Interface mutations in a minibinder against a C_GCAxxG_C_C family protein

The target is a C_GCAxxG_C_C family protein from a Clostridiales bacterium, or possibly one domain of it.

Target sequence: MNNVGKDVAMEVCCKYFEKDYNCCETVLLAFSELLGMESDIIPRIATPFGGGIHQRRHMCGALTGAIMAIGLRYGRSTPQGDREPVSERTGRIVEKFTEKYGSANCIEVLGFTPDDLEKVKRNKQQLRANICTPLIKQVAEWLWEELE

Starting binder: SRSHLSEEQLEEIERLEAQIDELEKEVYQAYEAMDSDDSEKSEEELRAEAKALKAEARELFSQVEEIEASN

Backbone model:
């Protein structure tokens, strides 16, 4: 489809991630710009999702940021709104993520166990560069395909 | 954070970190192969390979930590 759009999405994500935004902030901020849906609450609402929800290394921030971006485009404003476009797209991206990486959780994606949180903290910059950046690019590609 | 380490200890950490970088590169090569129809390995085999490479890197991270903790 539009490969130039995918490459731009990946590049914008990398620029924000290099500026030390967390994974969730990075994805949401990049796609809010690409969708033309900037807002004063972005990326503020994504901040607590960093490091797998406040450094707990639970659900990956790239994945939660992607889910928020799906909500920007397809979310409902009332309980009567249609949930199917959000549900289908969210389901597909979560399934692709978990099938490829074996888990939705940051700790397992990084190759550690919950007992290793201090090791993750101590090695944050290397893990960001070597593991999280390529992962963010992959999520950006899947997200672009869902939002096109 | 490493100011207390000898030159020999710093060189060993550099070697371990280079090995970690290579293992992490191999992890992403395994993930990239999952997207390829040319791979002789199944997605299950590639995911298991990636998991094993990550565990190997985790062991090396622990060795770096041991050196950093020595006095």
């Amino acid at each position: 489809m539009n490969n130039v759009g995918k490459d731009v999405a990946m590049e914008v994500c990398c620029k924000y991630f290099e500026k030390d935004y967390n994974c969730c902030e990075t994805v949401l901020l990049a796609f809010s710009e690409l969708l033309g849906m900037e807002s004063d609450i972005i990326p503020r609402i994504a901040t607590p999702f960093g490091g797998g929800i406040h450094q707990r290394r639970h659900m990956c921030g790239a994945l939660t940021g992607a889910i928020m971006a799906i909500g920007l485009r397809y979310g409902r404003s009332t309980p009567q709104g249609d949930r199917e476009p959000v549900s289908e797209r969210t389901g597909r991206i979560v399934e692709k993520f978990t099938e490829k990486y074996g888990s939705a959780n940051c700790i397992e994606v990084l190759g550690f166990t919950p007992d290793d949180l201090e090791k993750v903290k101590r090695n944050k910059q290397q893990l960001r560069a070597n593991i999280c950046t390529p992962l963010i690019k992959q999520v950006a590609e899947w997200l672009w395909e869902e939002l096109e | 954070s490493r100011s207390h380490l000898s030159e020999e200890q710093l060189e060993e950490i550099e070697r371990l970190e280079a090995q970690i970088d290579e293992l992490e590169k191999e992890v992403y090569q395994a993930y990239e192969a999952m997207d390829s129809d040319d791979s002789e390995k199944s997605e299950e085999e590639l995911r298991a390979e990636a998991k094993a490479l990550k565990a190997e890197a985790r062991e090396l991270f622990s060795q770096v930590e041991e050196i950093e903790a020595s006095n």

The site is mostly helical, spanning target E99 to G102, E108 to F112, and exposed residues from D116 to Q138. It mixes charged side chains with nonpolar ones such as F112, L127, I131 and P134. The binder meets it with two helices and is 71 residues long, so any higher residue number belongs to the target. All structures and binding effects here are computed, and confirming them would take experiments. Each round mutates the template, the best design so far, and is compared with it. Mutations carry forward only where stated.

In round 1, Y31D+R47H is predicted to destabilize the complex strongly. In the template, Y31 on helix 1 rests against target K100 and Y101, while R47 on helix 2 hydrogen-bonds to the E99 backbone. The variant cannot be placed reliably, perhaps because aspartate lacks the ring and histidine the reach.

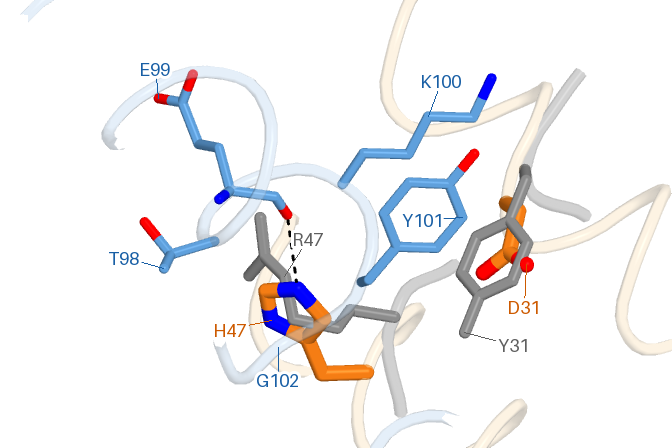
Y31D+R47H near target E99, K100 and Y101, with old side chains gray, new ones orange and target residues blue. Here and below, any dashes link polar atoms that lie close in one sampled model; the discussion ignores those that don't recur across predictions.

Round 2 tests M34W+F61V, and the predicted destabilization is large. M34 on helix 1 touches target K100, and F61 on helix 2 sits among F112, N123, Q126 and L127. The new contacts are uncertain, but valine may underfill that space, or tryptophan may crowd K100.

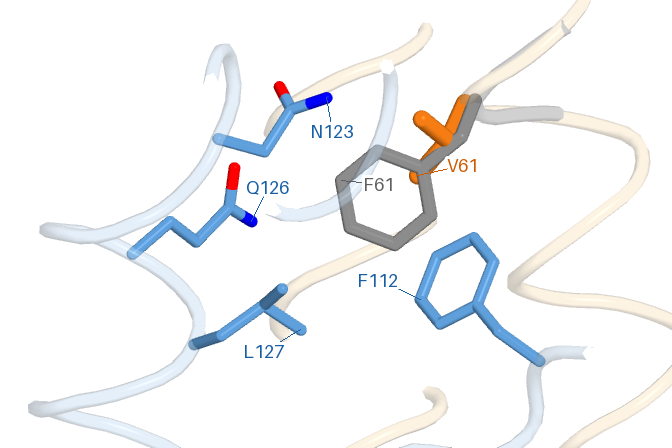
F61V overlaid on the template's pose, among target F112, N123, Q126 and L127.

M34Q+K54A, in round 3, is expected to destabilize the complex. K54 on helix 2 donates hydrogen bonds to the target backbone at E108 and V109 and lies against G111. Alanine's side chain cannot form these bonds, and glutamine offers K100 a more polar neighbor than methionine. Either could matter, and no dependable arrangement emerges.

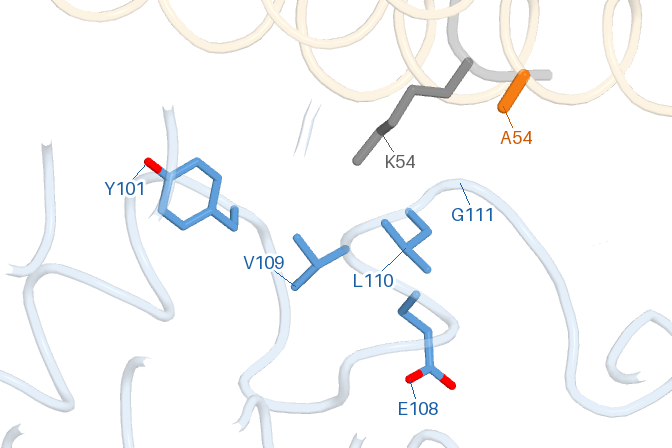
K54A beside target E108, V109 and G111.

Round 4 brings M34R+D35W, with a strongly destabilizing predicted effect. Both original residues engage target K100 from helix 1, M34 by packing and D35 through a salt bridge. The variant's position is unresolved, but removing a negative charge and adding a positive one beside a lysine is plausibly unfavorable.

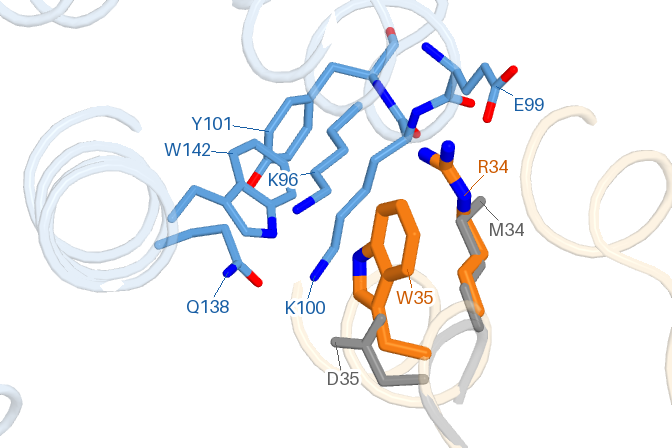
M34R+D35W overlaid on the template's pose, near target K100 and Y101.

In round 5, R47N alone is predicted to destabilize the complex. The model no longer settles on a binding mode. Asparagine can donate hydrogen bonds, but it is uncharged and probably too short to reach the target E99 backbone as arginine does.

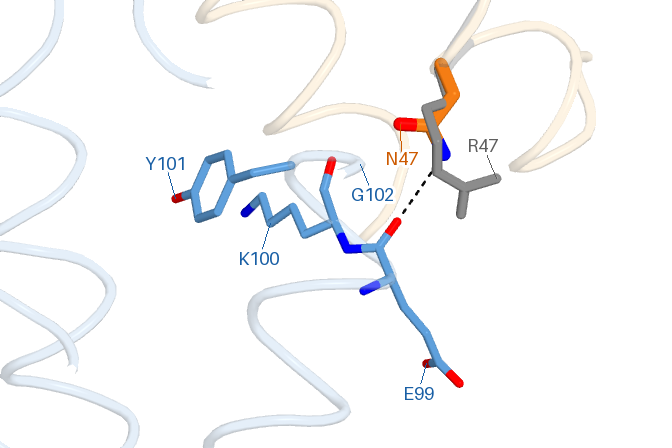
R47N near target E99 through G102.

For Y28D+D35Y in round 6, the prediction is marked destabilization. Y28 on helix 1 lies against target P134, a nonpolar surface likely to suit aspartate poorly, and tyrosine at 35 cannot maintain the salt bridge to K100. Where the new side chains sit is unclear.

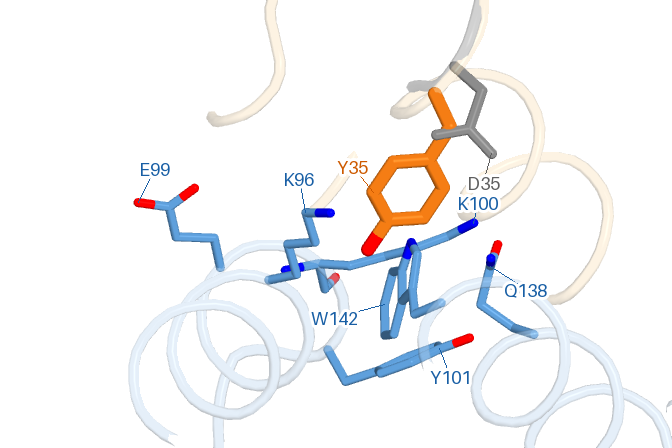
D35Y overlaid on the template's pose, near target K100 and Y101.

Round 7, Y28R+F61W, is computed to destabilize the complex and yields no trustworthy placement. Arginine puts a charge where tyrosine met target P134. Tryptophan remains aromatic, but may be too bulky for the space F61 occupies between target F112 and L127.

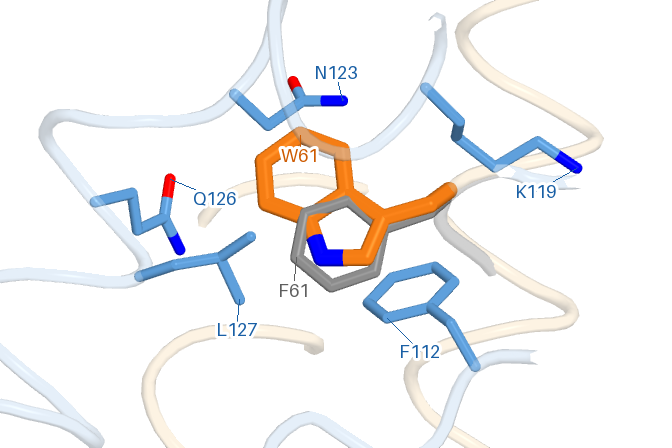
F61W among target F112, N123, Q126 and L127.

With E65D in round 8, predicted stability is essentially unchanged. E65 on helix 2 leans on target K119 and forms salt bridges with K119 and R122. The shorter aspartate keeps R122, loses K119 and hydrogen-bonds to N123. Elsewhere, binder E17 and I20 gain contact with Q126, and S62 hydrogen-bonds to K119. Gains and losses appear to cancel, and the template stays.

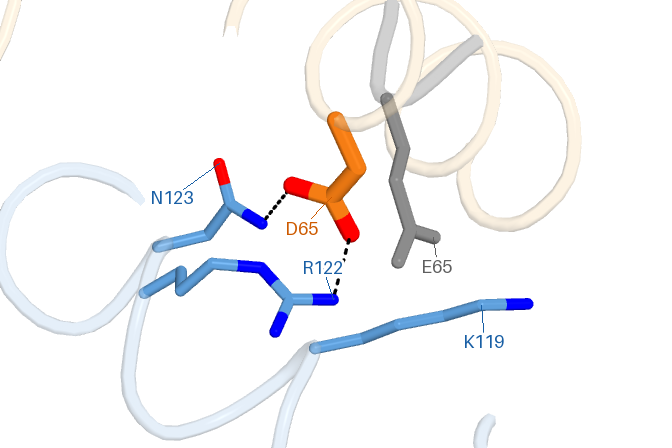
E65D beside target K119, R122 and N123.

In round 9, K54N+S62W is predicted to destabilize the complex sharply, leaving its geometry uncertain. Asparagine probably falls short of the target E108 and V109 backbone that lysine reaches. S62 on helix 2 only grazes K119, and there may be no room for tryptophan.

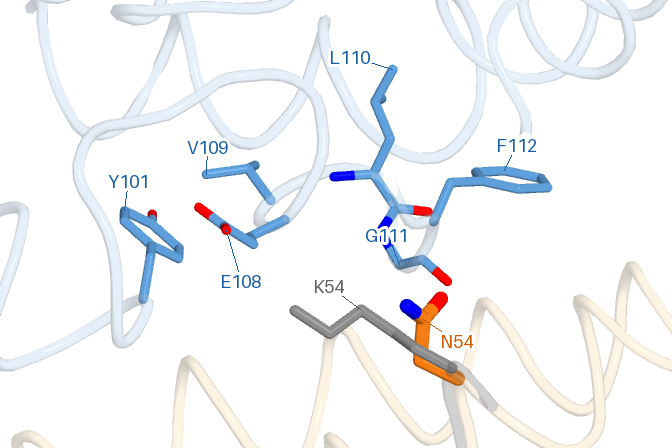
K54N overlaid on the template's pose, near target E108, V109 and G111.

F61L+S62Y follows in round 10 and is expected to destabilize the complex. Leucine stays hydrophobic but gives up the flat ring that meets target F112 and L127, while tyrosine adds bulk near K119. Either may contribute, and the new contacts cannot be assigned reliably.

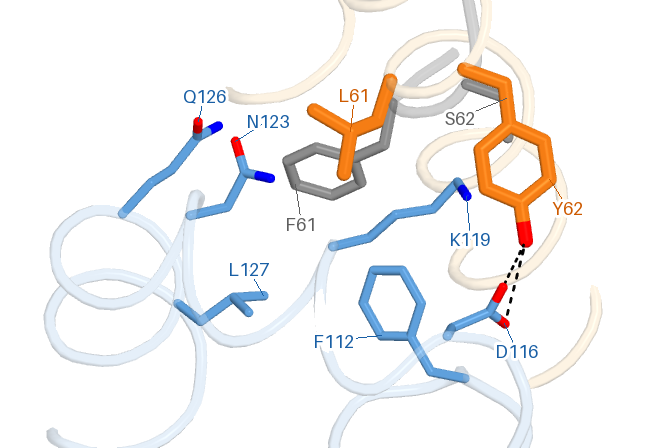
F61L+S62Y near target F112, K119 and L127.

Round 11 introduces Y31R+R58L, for a large predicted loss of stability and no well-defined complex. Arginine at 31 replaces aromatic packing against target K100 and Y101 with a charge that K100 may repel. Leucine may not reproduce the contact that the longer R58, on helix 2, makes with F112.

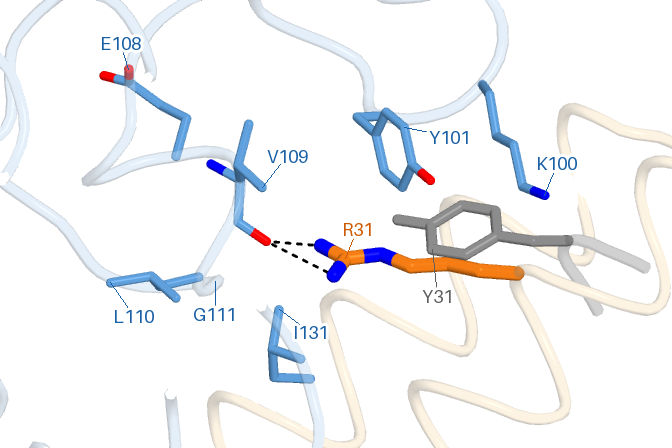
Y31R beside target K100 and Y101.

In round 12, E45Q+F61Y is predicted to stabilize the complex. Y61 keeps the packing against target F112, N123, Q126 and L127, and binder E17 gains a backbone hydrogen bond with Q126. Position 45, on helix 2, has no lasting target contact before or after. Tyrosine plausibly suits this partly polar hollow by preserving the ring and adding a hydroxyl, though its effect cannot be separated from that of E45Q. Both mutations enter the template.

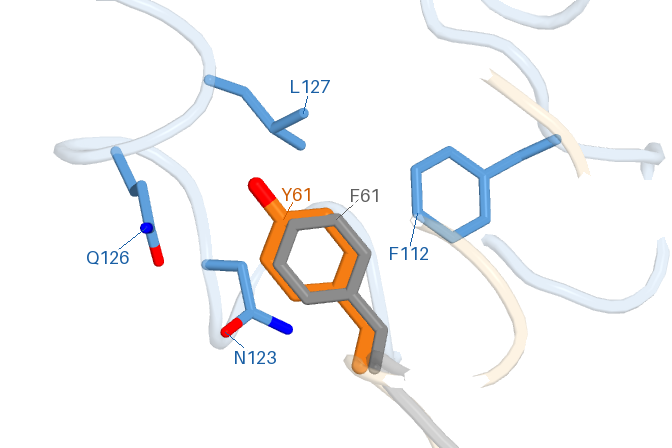
F61Y among target F112, N123, Q126 and L127.

Y31V+S62E, in round 13, is computed to be strongly destabilizing, and the binder's placement is doubtful. Valine probably cannot cover target K100 and Y101 as tyrosine does. Glutamate could in principle pair with K119, which S62 only brushes, but any such benefit is insufficient.

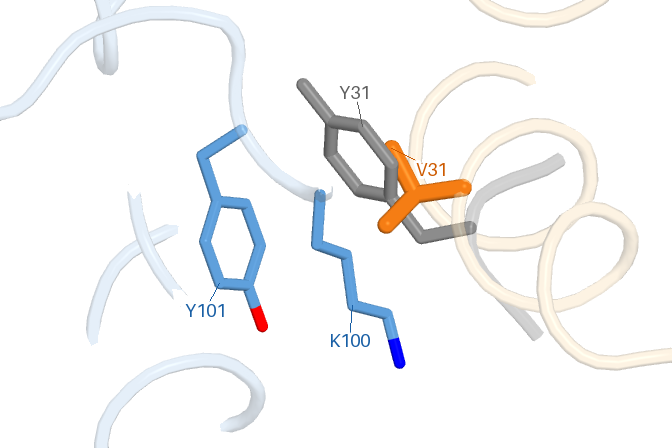
Y31V beside target K100 and Y101.

Round 14 tests E24R+E65F, which is predicted to destabilize the complex greatly. E24 on helix 1 hydrogen-bonds to target N130 and lies along N130 and I131, while E65 pairs with K119. No reliable structure results, but arginine reverses the charge at 24 and phenylalanine cannot form a salt bridge.

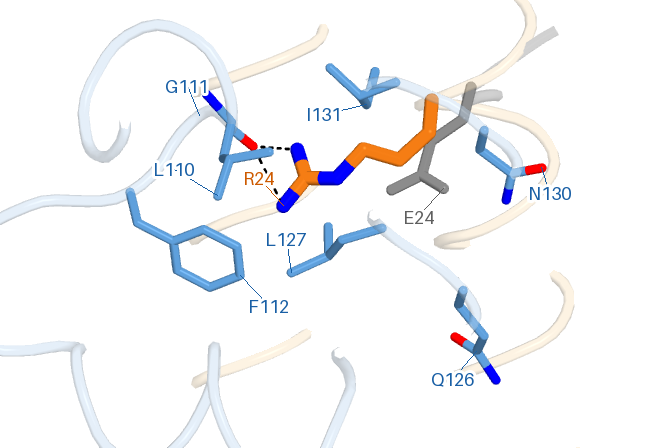
E24R near target L127, N130 and I131.

For E24N+R58Y in round 15, the expected destabilization is severe, with no clear binding mode. Asparagine may be too short to preserve the E24 contacts with target N130 and I131. In this template R58 hydrogen-bonds to the G111 backbone as well as touching F112, a combination that a rigid tyrosine may not manage.

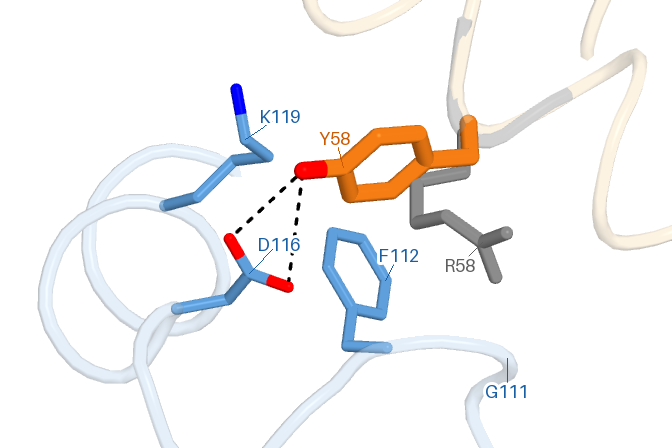
R58Y beside target G111 and F112.

Round 16, E26R+Y28M, is predicted to stabilize the complex. M28 retains tyrosine's contact with target P134 and adds I131, suggesting that a flexible, nonpolar chain fits this patch better. Position 26 on helix 1 makes no persistent target contact with either residue, although its charge reversal could contribute indirectly. Both mutations are carried forward.

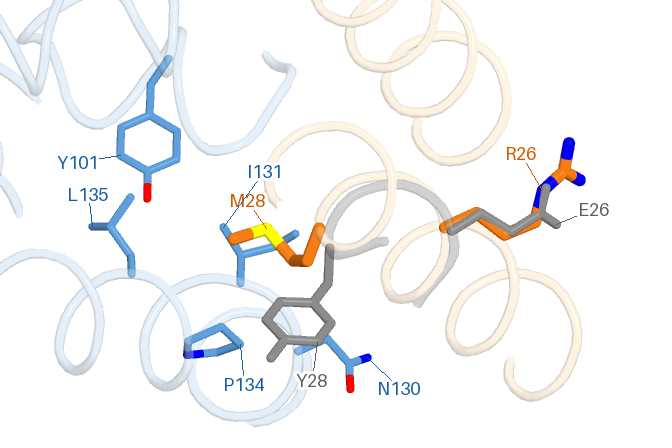
E26R+Y28M, with target I131, P134 and L135.

In round 17, M28E+K54R is computed to destabilize the complex strongly. E28 still touches target P134 but loses I131, and brings a charge to a nonpolar patch. R54 keeps the V109 backbone bond and rests on V109 and G111, but loses the bond to E108. Either loss could underlie the result.

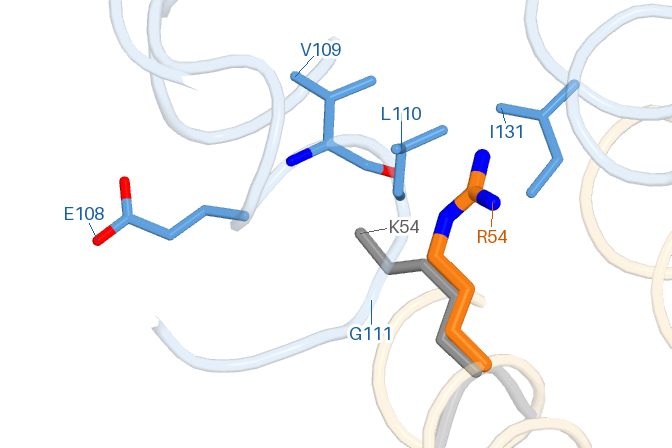
K54R beside target E108, V109 and G111.

D35W on its own, in round 18, gives a large predicted destabilization. The variant has no dependable placement. Losing the salt bridge to target K100 is a likely cause, though added bulk may also matter, since every replacement tried at 35 is a large aromatic.

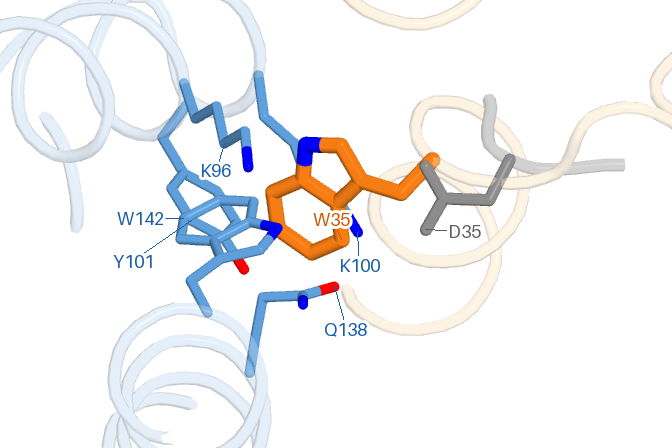
D35W overlaid on the template's pose, near target K100, Q138 and W142.

Round 19 returns to E65D, which is now predicted to stabilize the complex and is kept. The salt bridge moves from target K119 to R122, and binder E17 and I20 gain packing against Q126. Here E65 pairs only with K119, so there may be less to lose than in round 8, though the contacts do not fully explain the difference.

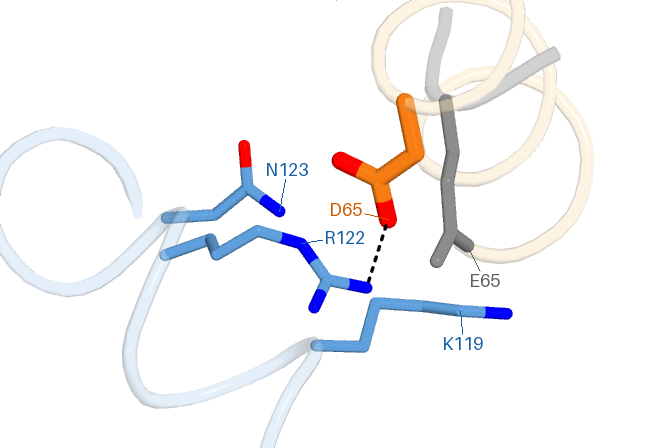
E65D with target K119, R122 and N123.

The best design carries E26R+Y28M+E45Q+F61Y+E65D. Its interface is modelled with confidence, and its complex is predicted to be far more stable than the starting one.

Final binder: SRSHLSEEQLEEIERLEAQIDELEKRVMQAYEAMDSDDSEKSEEQLRAEAKALKAEARELYSQVDEIEASN

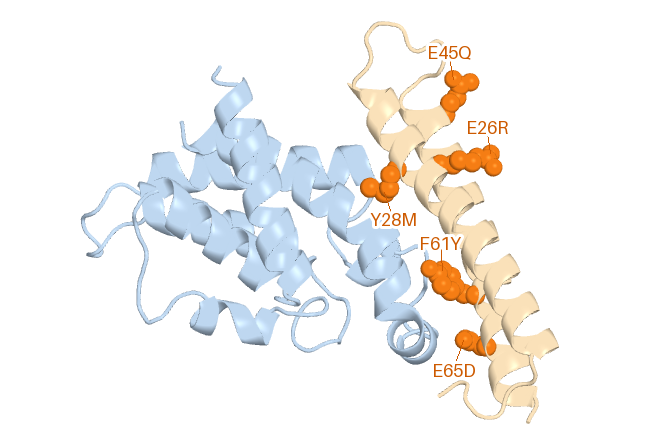
The final complex, with the target pale blue, the binder pale orange and the mutated side chains as orange spheres.

For this target, the predictions favor closely fitted packing flanked by polar anchors. Packing comes from a flexible nonpolar M28 on target I131 and P134, an aromatic Y31 on K100 and Y101, M34 on K100, and a single ring, Y61, among F112, N123, Q126 and L127. M28 and Y61 each arrive with a mutation outside the interface, so their individual benefit is inferred. Acidic side chains are favored at D35 for target K100, at E24 for N130, and at D65 for R122, where aspartate's advantage depends on the rest of the binder. Long basic residues, R47, K54 and R58, reach the target backbone, while the unmutated E17, I20 and D21 engage Q126.

The clearest changes to avoid are asparagine at 47 and tryptophan at 35, each predicted to destabilize the complex alone. Paired mutations also argue against charge at 28, losing the ring at 31, aliphatic or larger side chains at 61, bulk at 62, and replacing K54, even with arginine.